User: The target is the probable transcriptional regulatory protein YedW: MIVIKTRQPDPELEQKIRMLLEREHIEAEQISIDSWEKLVLPGLTLDGMTHEVSCNGRKVSLTRLEFDLLLMLASHEGQIFSKEELFRAVWGQNCDDTLKVVANTVSNLRKKLAGCGSLIRTTHGGYAFVSQKENDPA
The starting binder is an antibody Fv: VH: QVQLQESGPGLVKPSETLSLTCTVSGFRIFDSFLHWVRQAPGKGLEWLGVIYNARRADYNTPFTSRLTISVDTSKNQFSLKLSSVTAADTAVYYCARLEGGSIFHWGQGTLVTVSS VL: EIVLTQSPDFQSVTPKEKVTITCRASQSVGNKLHWYQQKPDQSPKLLIKHASTLASGIPSRFSGSGSGTDFTLTINSLEAEDAATYYCQQLSFFSSTFGQGTKLEIK

In silico complex, binder last:
């Protein structure tokens, strides 16, 4: 069995791989092509299919809520999300009295991300994500 | 280079399910806010719903019991299903994408007629 | 639900004149109000985003103003190609409504 994971969908990829294997006289009884969606930012990768996160090459284990919160923020660089907006987007409730769970989840997420945690910025209006710039000092 | 294209049957019988697909390119679905909007002939625009975080959807209140929006990231597609249709559901259906807090990218629209 | 009421529903105007279209929201939407132009058999086209910011590729004769509940779209010197239907939209991340539309025709 051959398992291939790609960064982006390619609807003809299986056929291309089968043609290559035939040309090289390689027998494969089963080909599995796992197409997954990845958000790739400087130093940070989120895998939409596996829910894996990598910070500077290091795998980070997140809860599903932590992953969804990170995805919401990182997908919209510079966008300020209020605690109410994040609560609704991640927890799915229109709740006006338990917004401490958002702050607690951001705190836990920052700790688990370690060096990437600083990319989640606290603002007066809520939280925002700011990518590392290529020329920023390490 | 962002493109959205609606597809599906142009004719649906009353009481059946209207099913449409939006095929996209130039962006990733799983990290996008993707909308469905419709327009009955000679009428205004009506927002139907949004899907985001790959799997979370919010619907316009009148449609919460009949409308499902879903994604298939492996095919670069997201879909609309509207159950129990009547003639009032005859409309041009648009898929659209949020960018920078506003809807900038629209599909060309597809007319769906609900008729016996 | 947030209701958007446009005024007028219809306006017949002379080229080169100033046109004003209003949109009133039933509750505050801050600056999360957008304006669209739609010509027959075409998709809507974004004109103004966030109440007053001109969208990419839109002529400077279009402008928007307002915040909260009262918003205005202005066409400062109407051109023939501006004959269309205009919609306001309130848009959050999770919901949206459109105004009923304003049709402009050229005399």
């Amino acid at each position: 069995m051959i398992v291939i994971k790609t960064r982006q969908p390619d609807p003809e990829l299986e056929q291309k791989i089968r043609m290559l294997l035939e040309r090289e006289h390689i027998e494969a009884e089963q080909i599995s092509i796992d197409s997954w969606e990845k958000l790739v930012l400087p130093g940070l990768t989120l895998d939409g299919m596996t829910h894996e996160v990598s910070c500077n090459g290091r795998k980070v284990s997140l809860t599903r809520l932590e992953f969804d919160l990170l995805l919401m923020l990182a997908s919209h660089e510079g966008q300020i999300f209020s605690k109410e907006e994040l609560f609704r987007a991640v927890w799915g409730q229109n709740c006006d009295d338990t917004l401490k769970v958002v702050a607690n989840t951001v705190s836990n997420l920052r700790k688990k991300l370690a060096g990437c945690g600083s990319l989640i910025r606290t603002t007066h209006g809520g939280y925002a994500f700011v990518s590392q710039k290529e020329n920023d000092p390490a | 280079q962002v493109q959205l294209q609606e597809s599906g049957p142009g004719l649906v019988k009353p009481s059946e399910t209207l099913s449409l697909t939006c095929t996209v390119s130039g962006f990733r679905i799983f990290d996008s806010f993707l909308h469905w909007v419709r327009q009955a002939p000679g009428k205004g625009l009506e927002w139907l719903g949004v899907i985001y975080n790959a799997r979370r959807a919010d619907y316009n209140t009148p449609f919460t019991s009949r409308l499902t929006i879903s994604v298939d990231t492996s095919k670069n597609q997201f879909s609309l299903k509207l159950s129990s249709v009547t003639a009032a559901d005859t409309a041009v259906y648009y898929c659209a994408r949020l960018e920078g807090g506003s809807i900038f990218h629209w599909g060309q629209g597809t007319l769906v007629t609900v008729s016996s | 639900e947030i209701v958007l009421t446009q005024s007028p529903d219809f306006q017949s105007v002379t080229p080169k004149e100033k046109v004003t279209i209003t949109c009133r929201a039933s509750q505050s939407v801050g600056n999360k109000l957008h304006w669209y132009q739609q010509k027959p058999d075409q998709s809507p086209k974004l004109l103004i985003k966030h109440a007053s910011t001109l969208a990419s590729g839109i002529p400077s004769r279009f402008s928007g103003s307002g915040s909260g509940t009262d918003f205005t779209l202005t066409i400062n010197s109407l051109e023939a190609e501006d004959a269309a239907t205009y919609y306001c939209q309130q848009l959050s991340f999770f919901s949206s409504t459109f105004g009923q539309g304003t049709k402009l025709e050229i005399k």
How does it sit on the target?

Model: Every structure and outcome here is a computed prediction, untested by experiment. Numbering is sequential along each chain, not by an antibody scheme.

Heavy-chain Phe30 rests against target Glu37, Lys38, Leu39, Gly48 and Leu71, while heavy-chain Phe33 meets Met72 and His76. CDR-H2 lies by target Arg88 and Ala89, and light-chain Phe93 and Phe94 cover the surface around target Glu85.

User: Besides those Phe30 contacts, heavy-chain Asn53 grazes target Asp68, Leu71 and Met72. How would binding shift with heavy-chain F30V + N53D?

Model: It would probably weaken greatly, and no reliable pose emerges. Valine may underfill the ring's site, and aspartate may repel target Asp68.

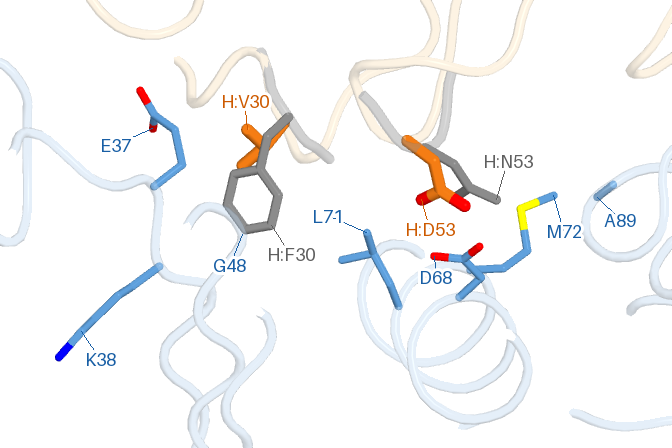
Heavy-chain F30V + N53D overlaid on the earlier pose, with old side chains gray, new ones orange and target residues, including Glu37 and Asp68, blue. Throughout, dashed lines are the polar contacts of just the one model drawn; the text follows the consensus of the predictions, so the two can differ.

User: Heavy-chain Ile29 has no stable contact, and Tyr52 leans on target Ala89. Is it correct that heavy-chain I29M + Y52W outperforms the starting design?

Model: Correct; predicted binding is far stronger, and both replacements carry forward. Met29 brushes target Glu37, while Trp52 keeps the Ala89 packing and hydrogen-bonds to its backbone, as heavy-chain Arg56 stops doing so. The indole plausibly helps, though neither replacement is tested alone.

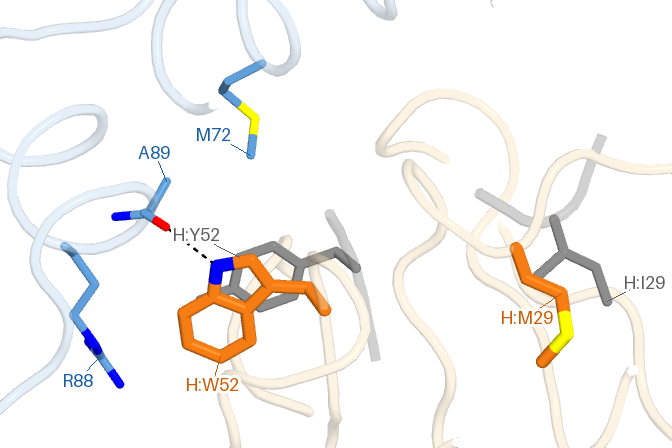
Heavy-chain I29M + Y52W, with target Met72, Arg88 and Ala89.

User: Heavy-chain Asp58 forms a salt bridge with target Arg88. Does D58G impair binding?

Model: No, it improves predicted binding and joins the best design so far. Gly58 only skims Arg88, so the contacts do not explain the gain.

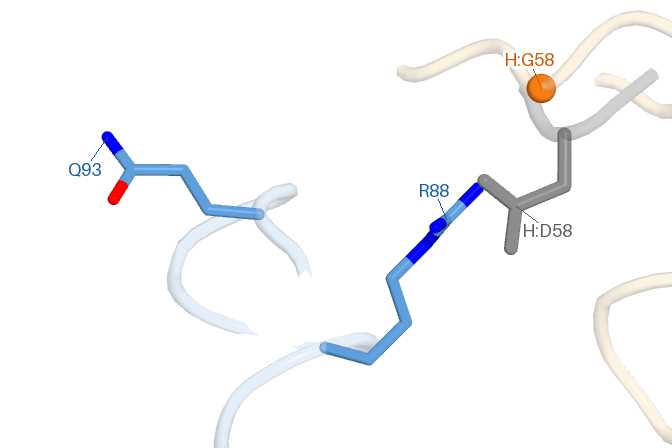
Heavy-chain D58G, with target Arg88 and Gln93.

User: Heavy-chain Phe30 now also reaches target Trp36, and Gly101 in CDR-H3 grazes target His76. Should I expect heavy-chain F30K + G101T to boost binding?

Model: No, expect a steep decline, with no dependable pose. Lysine may put charge where a nonpolar ring fits, and threonine could also contribute.

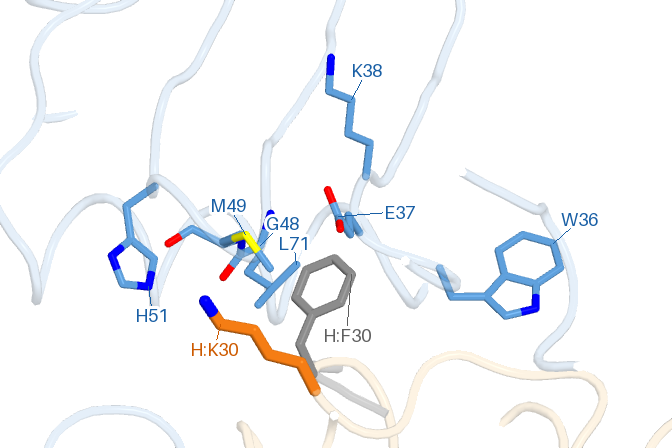
Heavy-chain F30K overlaid on the earlier pose, with target Trp36, Lys38 and Leu71.

User: Heavy-chain Asn53 now hydrogen-bonds to target Asp68, and Phe30 holds its usual patch. Should heavy-chain F30R + N53R bind worse than the best design so far?

Model: Yes, far worse in the prediction. The binder shifts, leaving Arg30 faintly touching target Met49, and Arg53 target Gly48, His51 and Leu71. Heavy-chain Trp52 leaves Ala89. Long, charged side chains seem ill suited to this partly nonpolar surface.

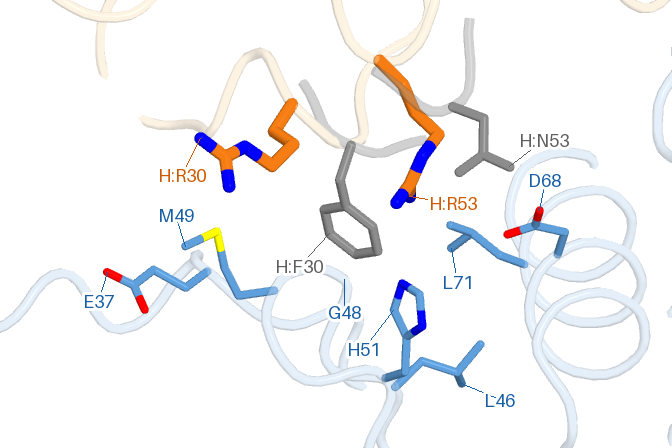
Heavy-chain F30R + N53R, with target Met49, Asp68 and Leu71.

User: Heavy-chain Arg55 pairs with target Asp68 but lies near the like-charged Arg64. How would binding shift if it changed along with the well-packed Phe30, in heavy-chain F30Y + R55A?

Model: It would likely weaken. The pose moves, Tyr30 packs only against target Glu37, and Ala55 has no lasting contact. The added hydroxyl, the lost salt bridge or both may be responsible.

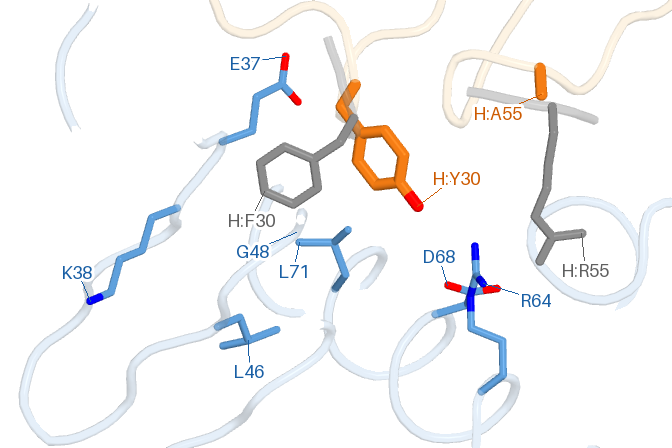
Heavy-chain F30Y + R55A, with target Glu37, Arg64 and Asp68.

User: Heavy-chain N53G removes the side chain bonded to target Asp68. Is it correct that this outperforms the best design so far?

Model: Incorrect; predicted binding is on par, so Asn53 stays. Gly53 loses contact, but the binder shifts and heavy-chain Trp52 settles against target Asp68 and Met72, perhaps compensating.

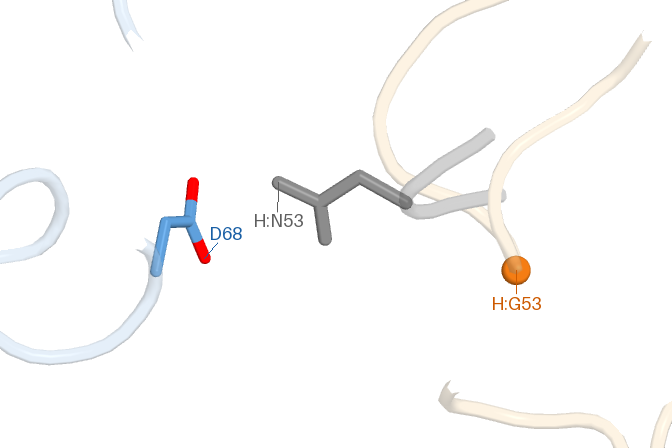
Heavy-chain N53G, with target Asp68.

User: Heavy-chain Asp31 rests on target Leu71 and Ser75, and light-chain Phe94 on Glu85, Arg88 and Ala89. Does heavy-chain D31F + light-chain F94N impair binding?

Model: Yes, predicted binding is severely impaired. In an altered pose, Phe31 meets target Lys38, Leu39 and Ser75, while Asn94 merely brushes Arg88. Heavy-chain Phe30 loses target Trp36 and Lys38, so the new packing probably fails to offset the losses.

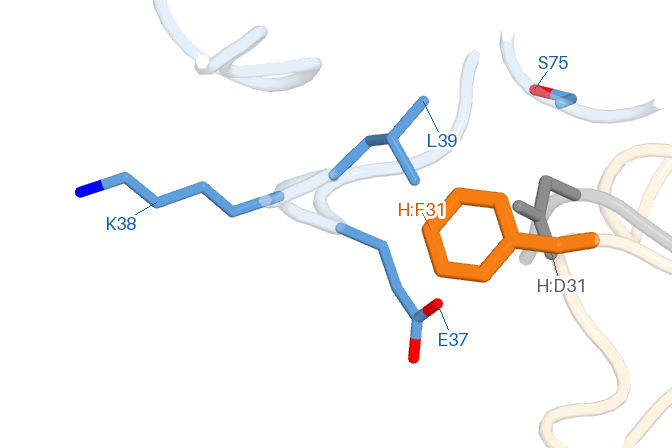
Heavy-chain D31F, with the old binder overlaid on the new pose near target Lys38, Leu39 and Ser75.

User: Heavy-chain N53Y + light-chain F94T replaces the partner of target Asp68 and that same ring over Arg88 and Ala89. Should I expect a boost?

Model: No, expect a decline. Tyr53 lies against target Leu71 and Met72, but Thr94 hardly reaches Ala89. Losing the light-chain ring may outweigh anything tyrosine adds.

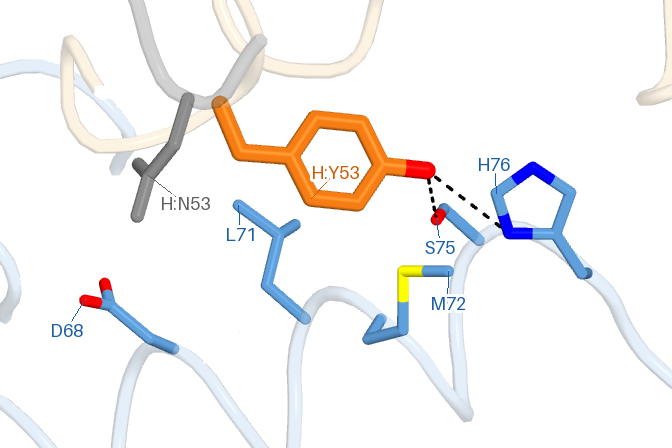
Heavy-chain N53Y, with target Asp68, Leu71 and Met72.

User: Heavy-chain Arg28 lies along target Trp36 and Leu39, and Gly100 skims target His76 and Gln79. Should heavy-chain R28K + G100A bind worse than the best design so far?

Model: Yes, it is predicted to be much worse. The binder moves, Lys28 just grazes target Lys38, and Ala100 has no stable contact. Arginine's flat end may suit Trp36 better, though the alanine could share the blame.

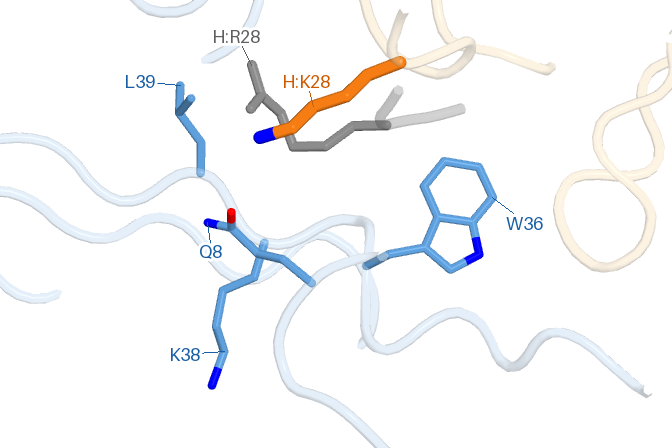
Heavy-chain R28K, with target Trp36, Lys38 and Leu39.

User: Heavy-chain Gly26 lightly touches target Gln8, Pro9 and Trp36, as Gly100 does His76 and Gln79. How would binding shift with heavy-chain G26S + G100S?

Model: It would likely weaken. Ser26 brushes target Arg7 and Trp36, and Ser100 target His76. Either loop may need glycine's flexibility, but such faint contacts settle little.

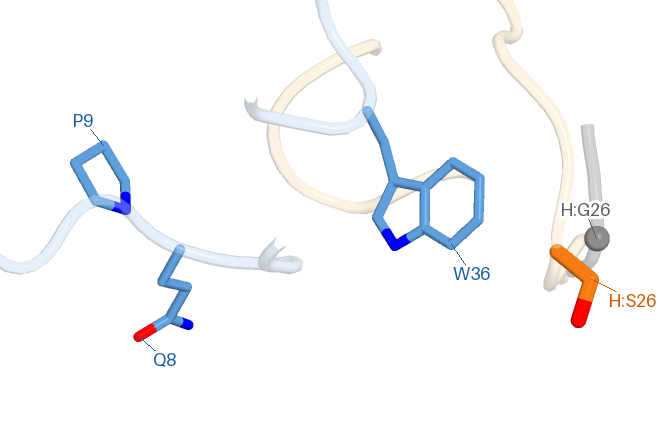
Heavy-chain G26S, with target Gln8, Pro9 and Trp36.

User: Light-chain F94G alone removes the ring covering target Glu85, Arg88 and Ala89. Is it correct that this outperforms the best design so far?

Model: Incorrect; its computed binding is far weaker. Gly94 makes no lasting contact, the pose changes, and heavy-chain Trp52 loses target Ala89. The ring probably helps hold the binder against this helix.

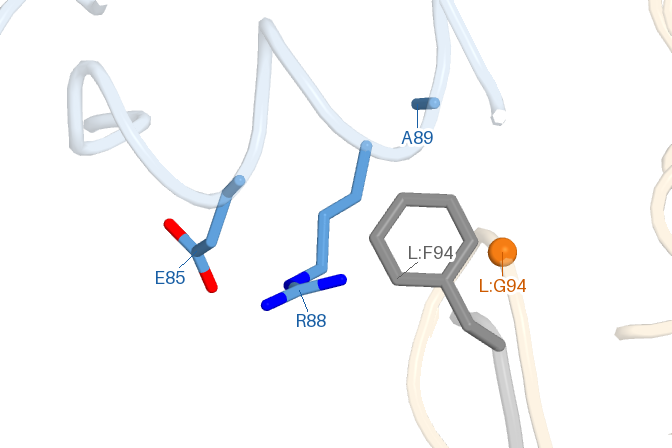
Light-chain F94G, with target Glu85, Arg88 and Ala89.

User: Heavy-chain Phe27 grazes target Trp36, while Trp52 presses on target Arg88 and Ala89 and bonds to the latter's backbone. Does heavy-chain F27V + W52I impair binding?

Model: Yes, modelled binding falls sharply, without a trustworthy pose. Isoleucine lacks the indole's broad face and hydrogen-bond donor, a plausible cause, although Val27 might also disturb CDR-H1.

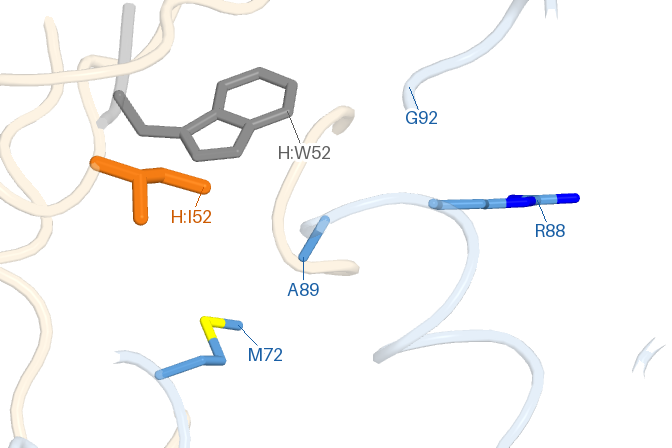
Heavy-chain W52I, with target Met72, Arg88 and Ala89.

User: Heavy-chain Gly100 only skims target His76 and Gln79. Should I expect G100L to boost binding?

Model: No, expect a decline. Leu100 scarcely meets Gln79, and the shifted pose takes light-chain Phe93 off target Met72 and His76. Together with the alanine and serine variants, this suggests the loop prefers glycine's small size or flexibility.

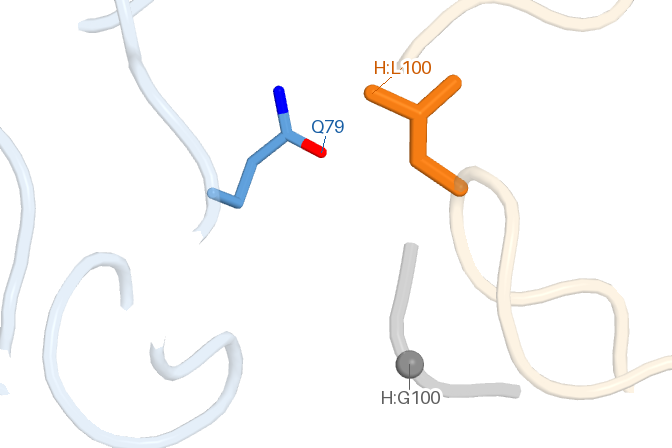
Heavy-chain G100L, with the old binder overlaid on the new pose near target Gln79.

User: Heavy-chain Arg56 bonds to the backbone of target Val90 and Trp91 and lies against Trp91 and Gly92. Light-chain Phe93 covers target Met72, His76, Gln79 and Phe81. Should heavy-chain R56L + light-chain F93V bind worse than the best design so far?

Model: Yes, far worse by prediction, and the pose is uncertain. Leucine cannot supply those hydrogen bonds and valine has less reach than a ring, so either may matter.

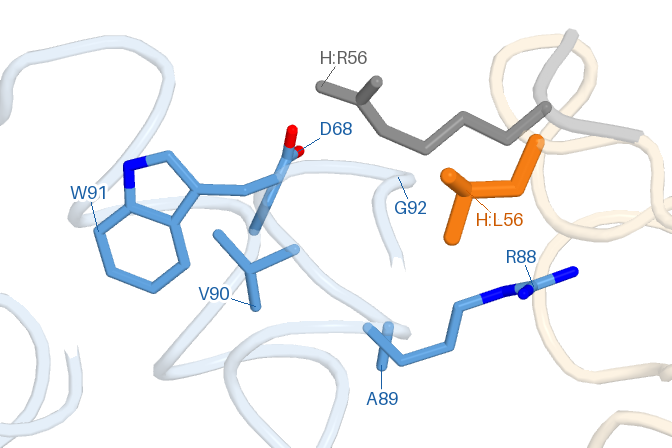
Heavy-chain R56L overlaid on the earlier pose, with target Val90, Trp91 and Gly92.

User: How would binding shift if only that ring on target Met72 and Phe81 changed, through light-chain F93P?

Model: It would probably weaken a great deal. The binder repositions, with Pro93 just brushing target Gln79 and Glu85. Proline removes the aromatic packing and may also distort CDR-L3.

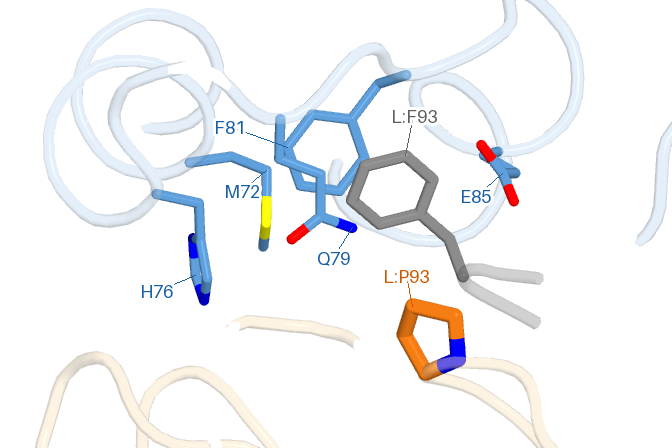
Light-chain F93P, with target Met72, His76, Gln79 and Phe81.

User: Heavy-chain Asn53 bonds to target Asp68, while Ile103 in CDR-H3 has no stable contact. Is it correct that heavy-chain N53F + I103Y outperforms the best design so far?

Model: Correct; predicted binding improves, and both replacements are kept. Phe53 packs against target Asp68, Leu71 and Met72, while Tyr103 still has no stable contact. Covering the helix's nonpolar face is the likelier reason, but an indirect effect of Tyr103 remains possible.

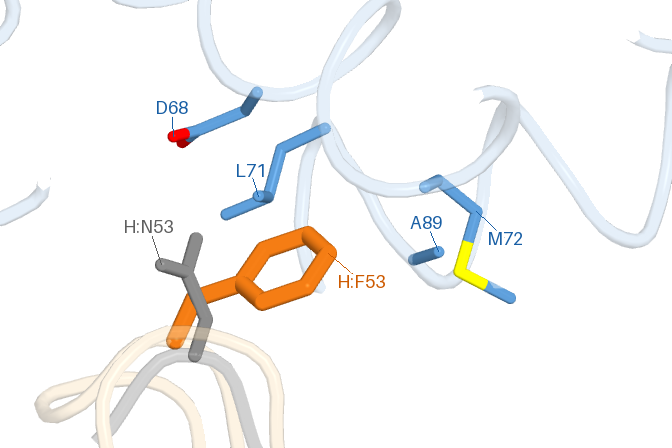
Heavy-chain N53F, with target Asp68, Leu71 and Met72.

User: Which design is best overall?

Model: The one carrying heavy-chain I29M + Y52W + N53F + D58G + I103Y, predicted to bind far better than the start, with a confidently modelled interface: VH: QVQLQESGPGLVKPSETLSLTCTVSGFRMFDSFLHWVRQAPGKGLEWLGVIWFARRAGYNTPFTSRLTISVDTSKNQFSLKLSSVTAADTAVYYCARLEGGSYFHWGQGTLVTVSS VL: EIVLTQSPDFQSVTPKEKVTITCRASQSVGNKLHWYQQKPDQSPKLLIKHASTLASGIPSRFSGSGSGTDFTLTINSLEAEDAATYYCQQLSFFSSTFGQGTKLEIK

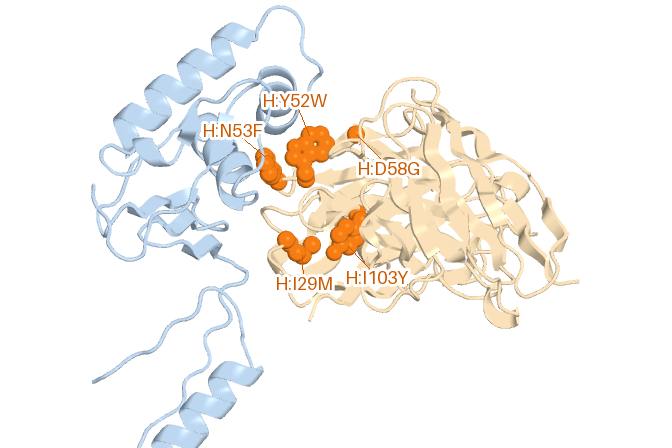
The final complex, with the target pale blue, the binder pale orange and side chains that differ from the start as orange spheres.

User: What does this target want from a binder?

Model: The predictions favor aromatic rings on several patches. In the heavy chain, these are Phe30 by target Leu39 and Leu71, Trp52 bonded to the backbone of target Ala89, and Phe53 over target Leu71 and Met72, though that evidence comes from paired replacements. Single replacements support light-chain Phe93, by target His76 and Phe81, and light-chain Phe94, on target Arg88 and Ala89.

They also favor glycine at heavy-chain positions 58 and 100. More tentatively, they favor heavy-chain Arg28 against target Trp36, Arg55 paired with target Asp68, and Arg56 bonded to the backbone of target Val90. They argue against shrinking the established rings, putting charge at heavy-chain position 30, or adding bulk at heavy-chain position 100.